The target is small ribosomal subunit protein bS6 from Alphaproteobacteria: MNLYETVYIIKQDVRPEELKPIEEKFENLLRLKKSSIEYKENWGLRNLAYKINKNKKGYYYFLVHNSDPDAVLELERNFKINENIIRFLTTKTNKIPKEPTPIMKAKIDKENTDRSTQEVELNEKEAK

The starting design is a 76-residue minibinder: QRYIRLDDPADVPLALMLLQNSGGKVKMEEKQEGDNVRVRFTFRDKDDPGEEIVLEFLVTPSELQEYLPAFLAAIQ

The two are predicted to dock like this:
Amino acid sequence: MNLYETVYIIKQDVRPEELKPIEEKFENLLRLKKSSIEYKENWGLRNLAYKINKNKKGYYYFLVHNSDPDAVLELERNFKINENIIRFLTTKTNKIPKEPTPIMKAKIDKENTDRSTQEVELNEKEAK
Amino acid sequence: QRYIRLDDPADVPLALMLLQNSGGKVKMEEKQEGDNVRVRFTFRDKDDPGEEIVLEFLVTPSELQEYLPAFLAAIQ
């Protein structure tokens, strides 16, 4: 068993009610492989660093899990075959976050002004 | 010391986001390797200075120019 950080990105055009089932699918897959999920964050809808398959944004999910290497292989295989997953990455780590990550803290601060930000993001989608 | 090699430079921004979560200092180095550039990011954990994580990948010069702004933004 090793500690891993996984980030994965769900396509921006996935409906909000479909996001939770997708997230639960991957978490359940890890549990079936006897992994434990130690920590998770939802980083929300964010710009991609560059376009992937016409997407400019995606829903970012972060999790820390204790897994055997074969559980990581299976998780990543399932990411590859899922049409809603744009990109993903898993890295080994030795830390479980004890407080929100810098990215999550920035999201929380941004949510204090998020009405304006949401309107801008919607307008950008319509303009493309 | 941990060593992370990426096959696809498109994964580099995600890797930088994950490694930056440690809150440590980051150093970027470039080395010409044939017609390509090998880029290395070294992360030092601020809470454990003896722990170092190296992210390394190979890009073409065109890819480096295209991706560099995203790399720099990700380590902010």

The site centres on a face of the target's sheet that includes Val7, Trp43, Tyr60, Phe62, Arg87 and Leu89, bordered by Ala49, Tyr50 and the stretch from Thr91 to Ile103. The binder lays its first helix across it. Every structure and outcome here comes from computation, not measurement. Each round alters the best binder so far, called the reference.

## Round 1: Pro13

Is predicted binding diminished by changing proline 13 to leucine? No, it is enhanced, and this becomes the reference. Proline touches the target's Ala49 and Tyr50, while leucine keeps only Ala49. Nearby contacts shift: binder Ala10 trades the target's Tyr50 for Arg87, and binder Met17 reaches the target's Arg46. Leucine may simply suit the helix better.

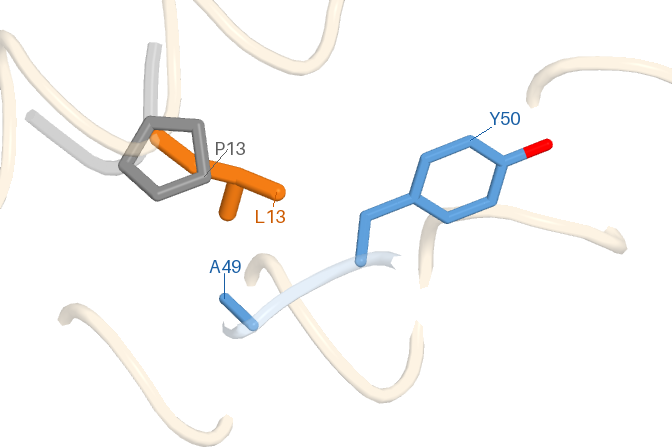
Proline 13 to leucine beside Ala49 and Tyr50, with the old side chain gray, the new one orange and target residues blue. Each close-up shows one of several predicted models, with close polar atoms joined by dashes; the text counts only contacts that most of the models share.

## Round 2: Ile4

Is predicted binding enhanced by isoleucine 4 to tyrosine? No, it is essentially unaltered, so isoleucine stays. In the reference it makes no lasting target contact, and the larger ring only grazes the target's Lys92.

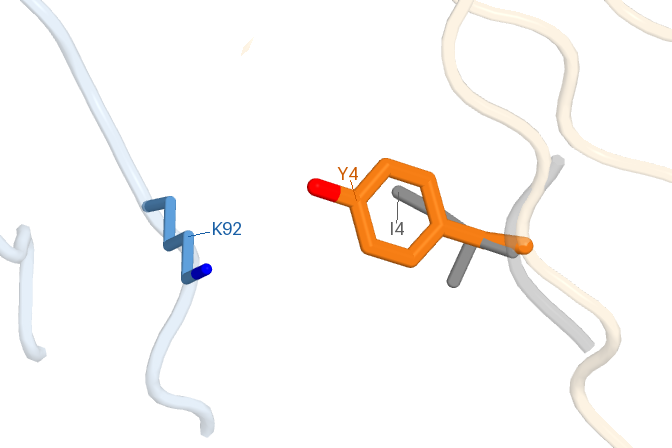
Isoleucine 4 to tyrosine, near target Lys92.

## Round 3: Asn21

I'm curious: does asparagine 21 to tyrosine leave the target more firmly bound in the model? No, far less firmly. Asparagine nestles against the target's Trp43, Thr101 and Ile103, hydrogen bonding to Thr101 and the Ile103 backbone. Tyrosine yields no reliable pose, probably because its ring cannot reproduce that compact polar fit.

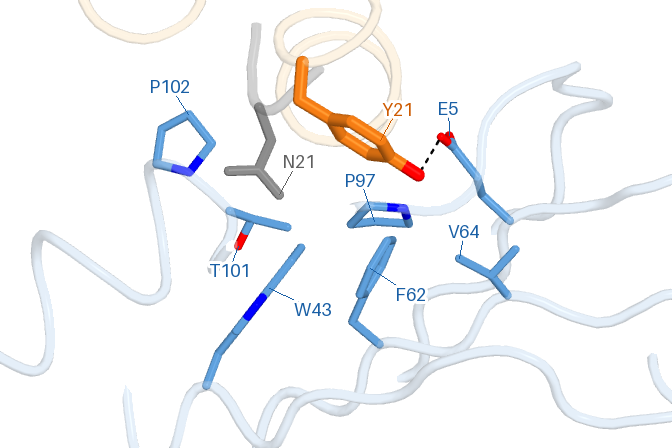
Asparagine 21 to tyrosine, among target Trp43, Phe62 and Thr101.

## Round 4: Phe43

Is computed affinity lower or higher after phenylalanine 43 to tryptophan? Higher, and the substitution is carried forward. Neither ring, on the binder's third strand, keeps contact with the target, so the contacts do not explain the gain.

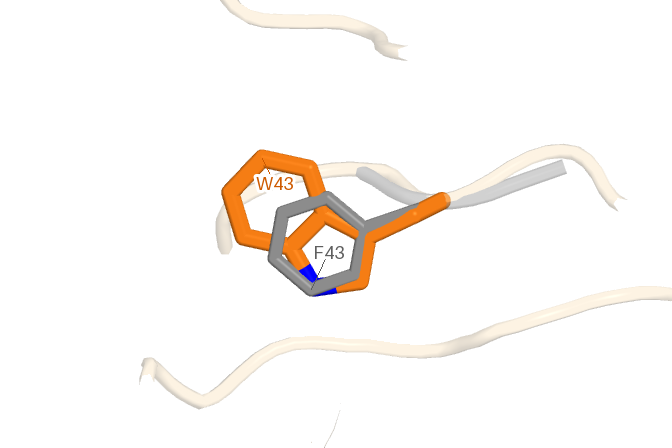
Phenylalanine 43 to tryptophan, with no target residue close enough to draw.

## Round 5: Met17

Is modelled binding diminished by methionine 17 to leucine? No, it is about the same, and methionine stays. Leucine preserves the packing against the target's Trp43, Tyr60 and Ile103 but loses Arg46, suggesting that the hydrophobic contacts matter most here.

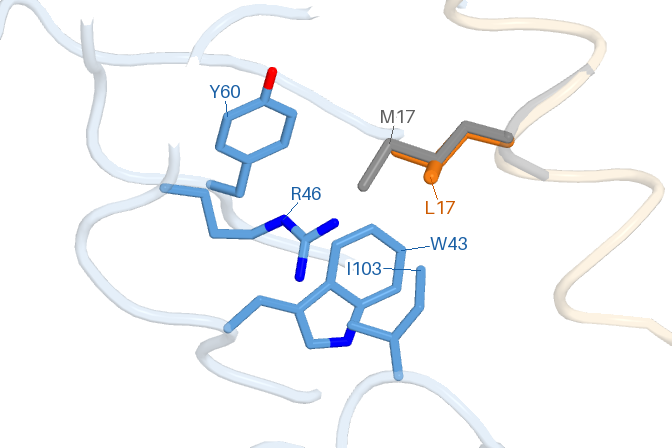
Methionine 17 to leucine, with target Trp43, Arg46, Tyr60 and Ile103.

## Round 6: Leu6 and Asn21

Is predicted binding enhanced by leucine 6 to isoleucine with asparagine 21 to histidine? No, it is greatly diminished, and the binder cannot be placed with confidence. Leu6, in a loop, only brushes the target's Leu89. Losing asparagine's hydrogen bonds is the likelier cause, though the pairing prevents a firm assignment.

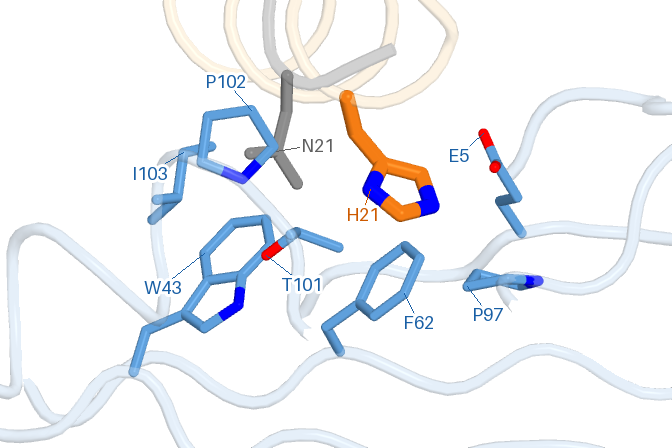
Asparagine 21 to histidine, among target Trp43, Thr101 and Ile103.

## Round 7: Met17 and Glu51

I'd appreciate your insight: do methionine 17 to glutamate and glutamate 51 to tyrosine give a firmer predicted hold? No, a far weaker one. Glu17 forms a salt bridge with the target's Arg46 but abandons Trp43, Tyr60 and Ile103. Tyr51 rests on the target's Asn94, which glutamate scarcely reaches. Putting a charge in a hydrophobic patch may be the cost, but neither substitution is tested alone.

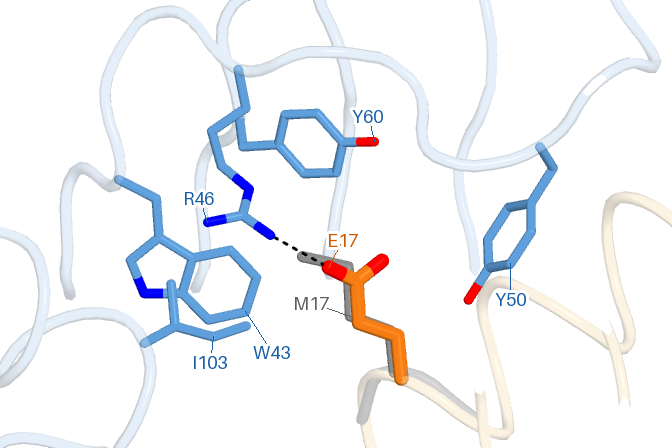
Methionine 17 to glutamate, with target Trp43, Arg46, Tyr60 and Ile103.

## Round 8: Ala10 and Glu66

Is predicted binding lower or higher after alanine 10 to glutamine and glutamate 66 to lysine? Neither; it is essentially the same, and the reference stands. Gln10 keeps alanine's contact with the target's Arg87, adds a hydrogen bond to it and reaches Tyr50. Lys66 gives up glutamate's hydrogen bond and packing with that tyrosine, so gain and loss may cancel.

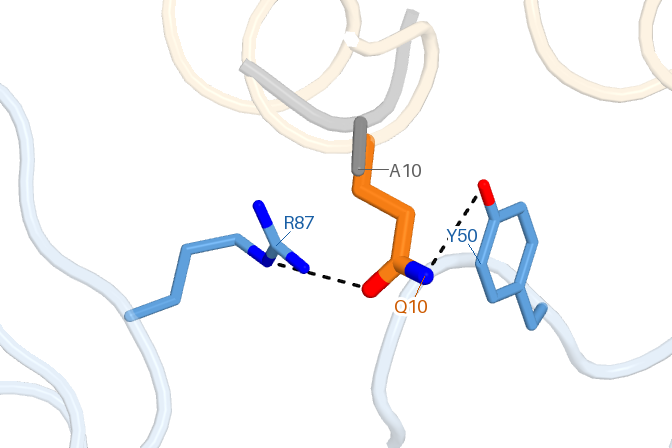
Alanine 10 to glutamine, beside target Tyr50 and Arg87.

## Round 9: Asn21

Is computed binding diminished by asparagine 21 to methionine? Yes, sharply, and no dependable pose emerges. Methionine is flexible but lacks the amide that bonds to the target's Thr101 and Ile103, so packing alone seems insufficient here.

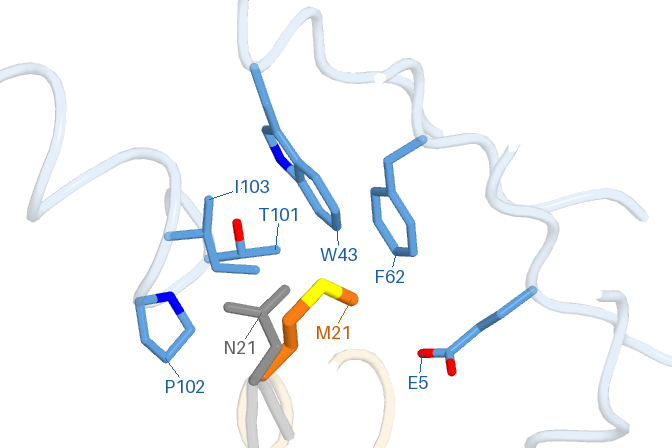
Asparagine 21 to methionine, among target Trp43, Thr101 and Ile103.

## Round 10: Asp11

Is modelled binding enhanced by aspartate 11 to alanine? No, it is greatly diminished. Aspartate forms a salt bridge with the target's Arg87, which alanine cannot do. The binder's placement becomes uncertain, suggesting that this charge pair anchors the first helix.

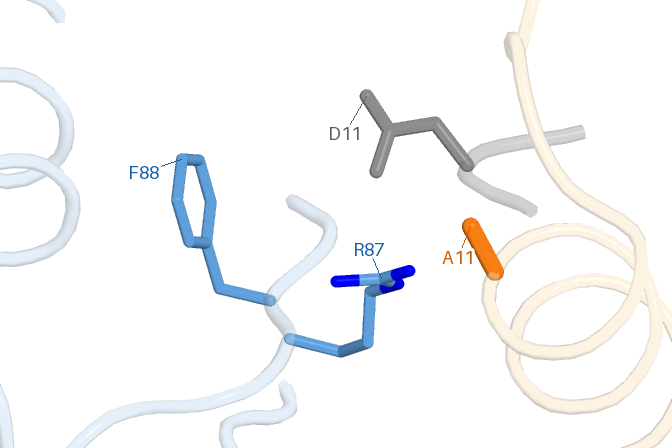
Aspartate 11 to alanine, beside target Arg87 and Phe88.

## Round 11: Asn21

I wonder, is the target expected to be held more firmly after asparagine 21 to threonine? No, less firmly. Threonine still touches the target's Trp43 and Thr101, adds Phe62 and hydrogen bonds to Glu5, but both of asparagine's hydrogen bonds disappear. A small polar side chain apparently preserves the pose without fully replacing the amide.

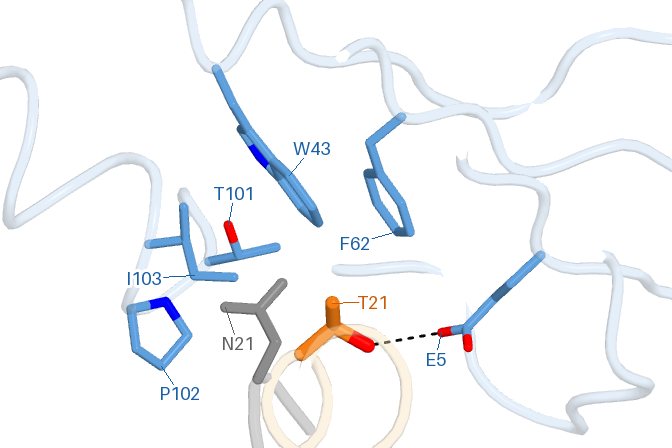
Asparagine 21 to threonine, among target Glu5, Trp43, Phe62 and Thr101.

## Round 12: Glu51 and Tyr67

Is predicted affinity lower or higher after glutamate 51 to isoleucine and tyrosine 67 to tryptophan? Lower. Position 51 still just skims the target's Asn94, and position 67 still lies against its Tyr50. Elsewhere, binder Arg2 loses the target's Lys92, and binder Leu13 moves from the target's Ala49 to Tyr50. Neither substitution can be singled out.

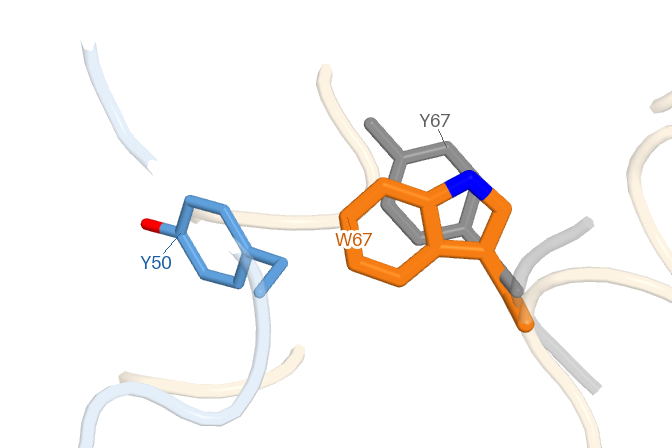
Tyrosine 67 to tryptophan, beside target Tyr50.

## Round 13: Leu13

Is predicted binding diminished by leucine 13 to valine? Yes, it is. Both touch the target's Ala49, although with valine binder Arg2 loses its hydrogen bond to the target's Lys92 backbone. Valine branches close to the main chain and, like proline, may suit this helix less well.

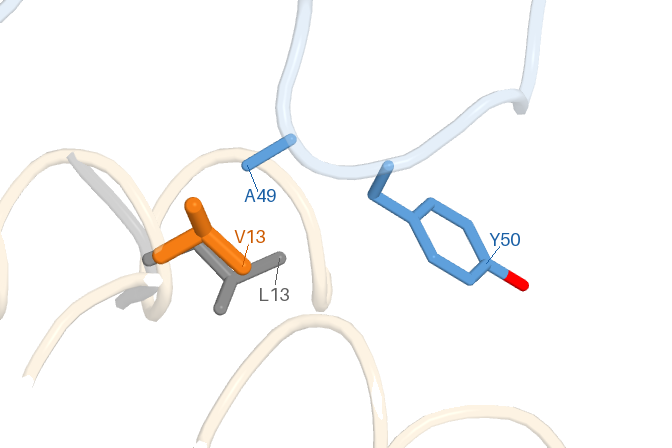
Leucine 13 to valine, beside target Ala49 and Tyr50.

## Round 14: Leu14

Is computed binding enhanced by leucine 14 to tyrosine? No, it falls steeply. Leucine sits against the target's Val7, Arg87, Phe88 and Leu89. Tyrosine keeps only Arg87 and meets Ile9, Ala49 and Tyr60 instead, as though the ring were too large for leucine's place.

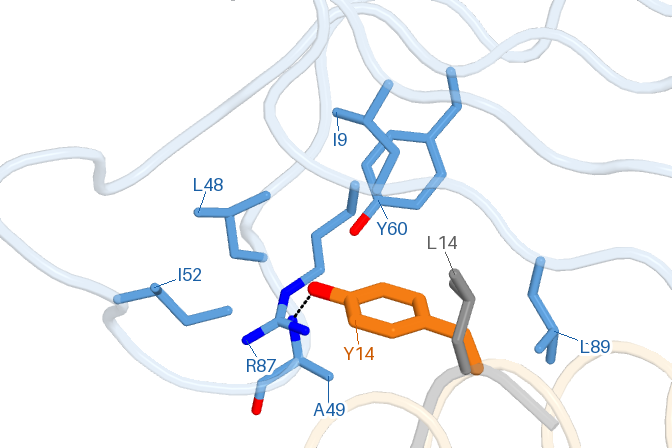
Leucine 14 to tyrosine, among target Ile9, Ala49, Tyr60 and Arg87.

## Round 15: Ala10 and Asn21

I'm curious whether alanine 10 to tyrosine with asparagine 21 to leucine tightens the modelled grip: does it? No, the grip is far weaker, with no trustworthy pose. A bulky ring replaces the methyl beside the target's Arg87, and leucine cannot make asparagine's hydrogen bonds. Earlier rounds point to position 21, without clearing Tyr10.

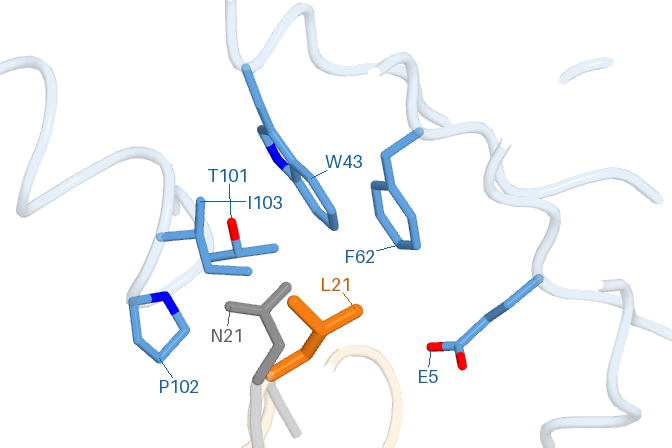
Asparagine 21 to leucine, among target Trp43, Thr101 and Ile103.

## Round 16: Leu13 and Arg40

Is predicted binding lower or higher after leucine 13 to proline and arginine 40 to threonine? Lower. Proline touches the target's Tyr50 as well as Ala49, while position 40 has no stable target contact either way. This agrees with round 1, though threonine could also contribute.

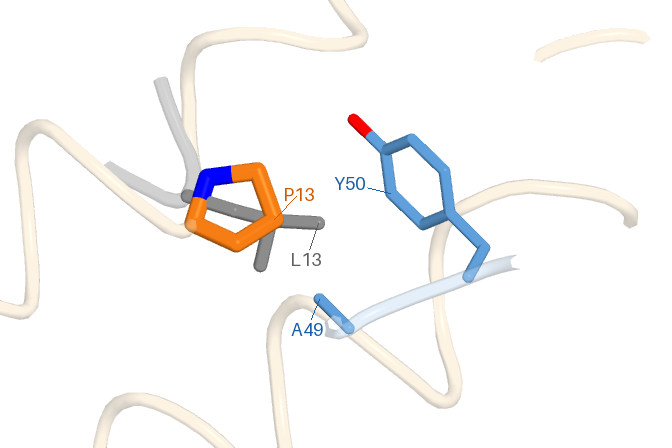
Leucine 13 to proline, beside target Ala49 and Tyr50.

## Round 17: Leu18

Is modelled binding diminished by leucine 18 to phenylalanine? Yes, severely. Leucine fits against the target's Val7 and Phe62, whereas phenylalanine leaves the pose unresolved. There is probably too little room between helix and sheet for a rigid ring.

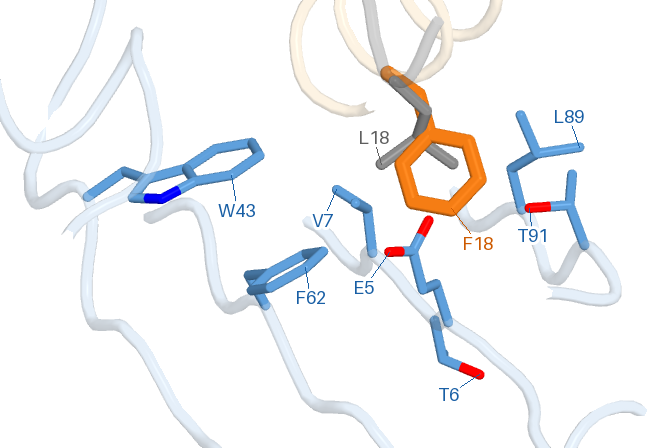
Leucine 18 to phenylalanine, among target Val7, Phe62 and Leu89.

## Round 18: Ser22 and Tyr67

Is predicted binding enhanced by serine 22 to arginine with tyrosine 67 to phenylalanine? Yes, and both are kept. Serine hardly reaches the target's Glu5. Arginine forms a salt bridge with it, hydrogen bonds to Thr91 and the Lys92 backbone, and leans on Thr93. Phe67 retains tyrosine's contact with the target's Tyr50. Arginine's network plausibly explains the gain, although it is not tested separately.

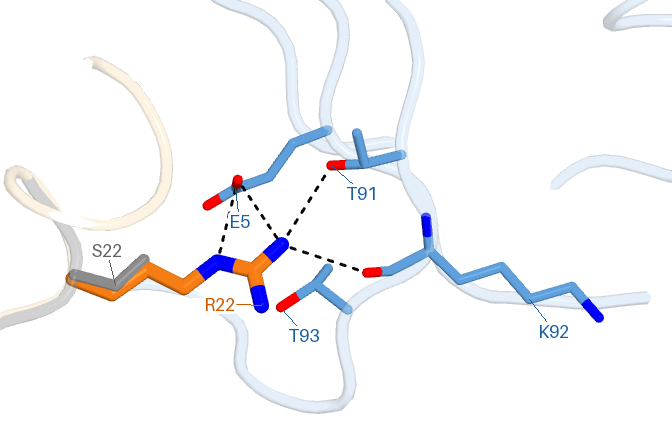
Serine 22 to arginine, with target Glu5, Thr91, Lys92 and Thr93.

## The resulting design

The best design carries Leu13, Arg22, Trp43 and Phe67, has a confidently modelled interface and is predicted to bind far better than the start: QRYIRLDDPADVLLALMLLQNRGGKVKMEEKQEGDNVRVRFTWRDKDDPGEEIVLEFLVTPSELQEFLPAFLAAIQ

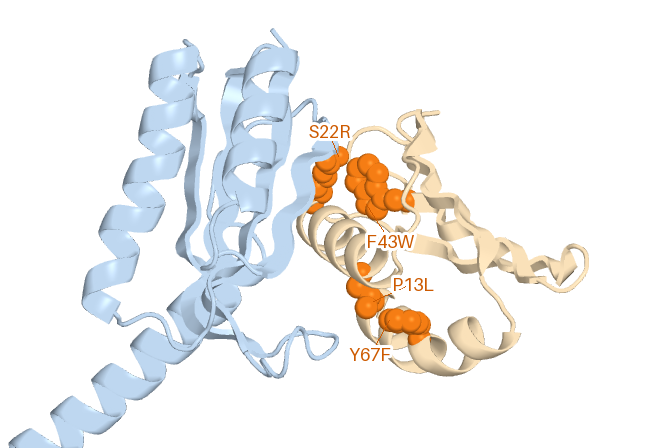
The whole final complex, with the target pale blue, the binder pale orange and side chains that differ from the start as orange spheres.

## What this target wants

The predictions favor a helix that presents leucines at binder positions 14 and 18 to the target's sheet, methionine or leucine at 17 against its Trp43, Tyr60 and Ile103, and leucine at 13 beside its Ala49. Polar anchors flank this core: binder Asp11 pairs with the target's Arg87, and binder Asn21 bonds to the target's Thr101 and Ile103. Arginine at 22, facing the target's Glu5, and phenylalanine at 67, against its Tyr50, are favored as a pair. Tryptophan at binder position 43 helps without steady contact.

The predictions disfavor aromatic rings at 14 and 18, proline or valine at 13, removing the charge at 11, every tested replacement for Asn21 and, less certainly, a negative charge at 17.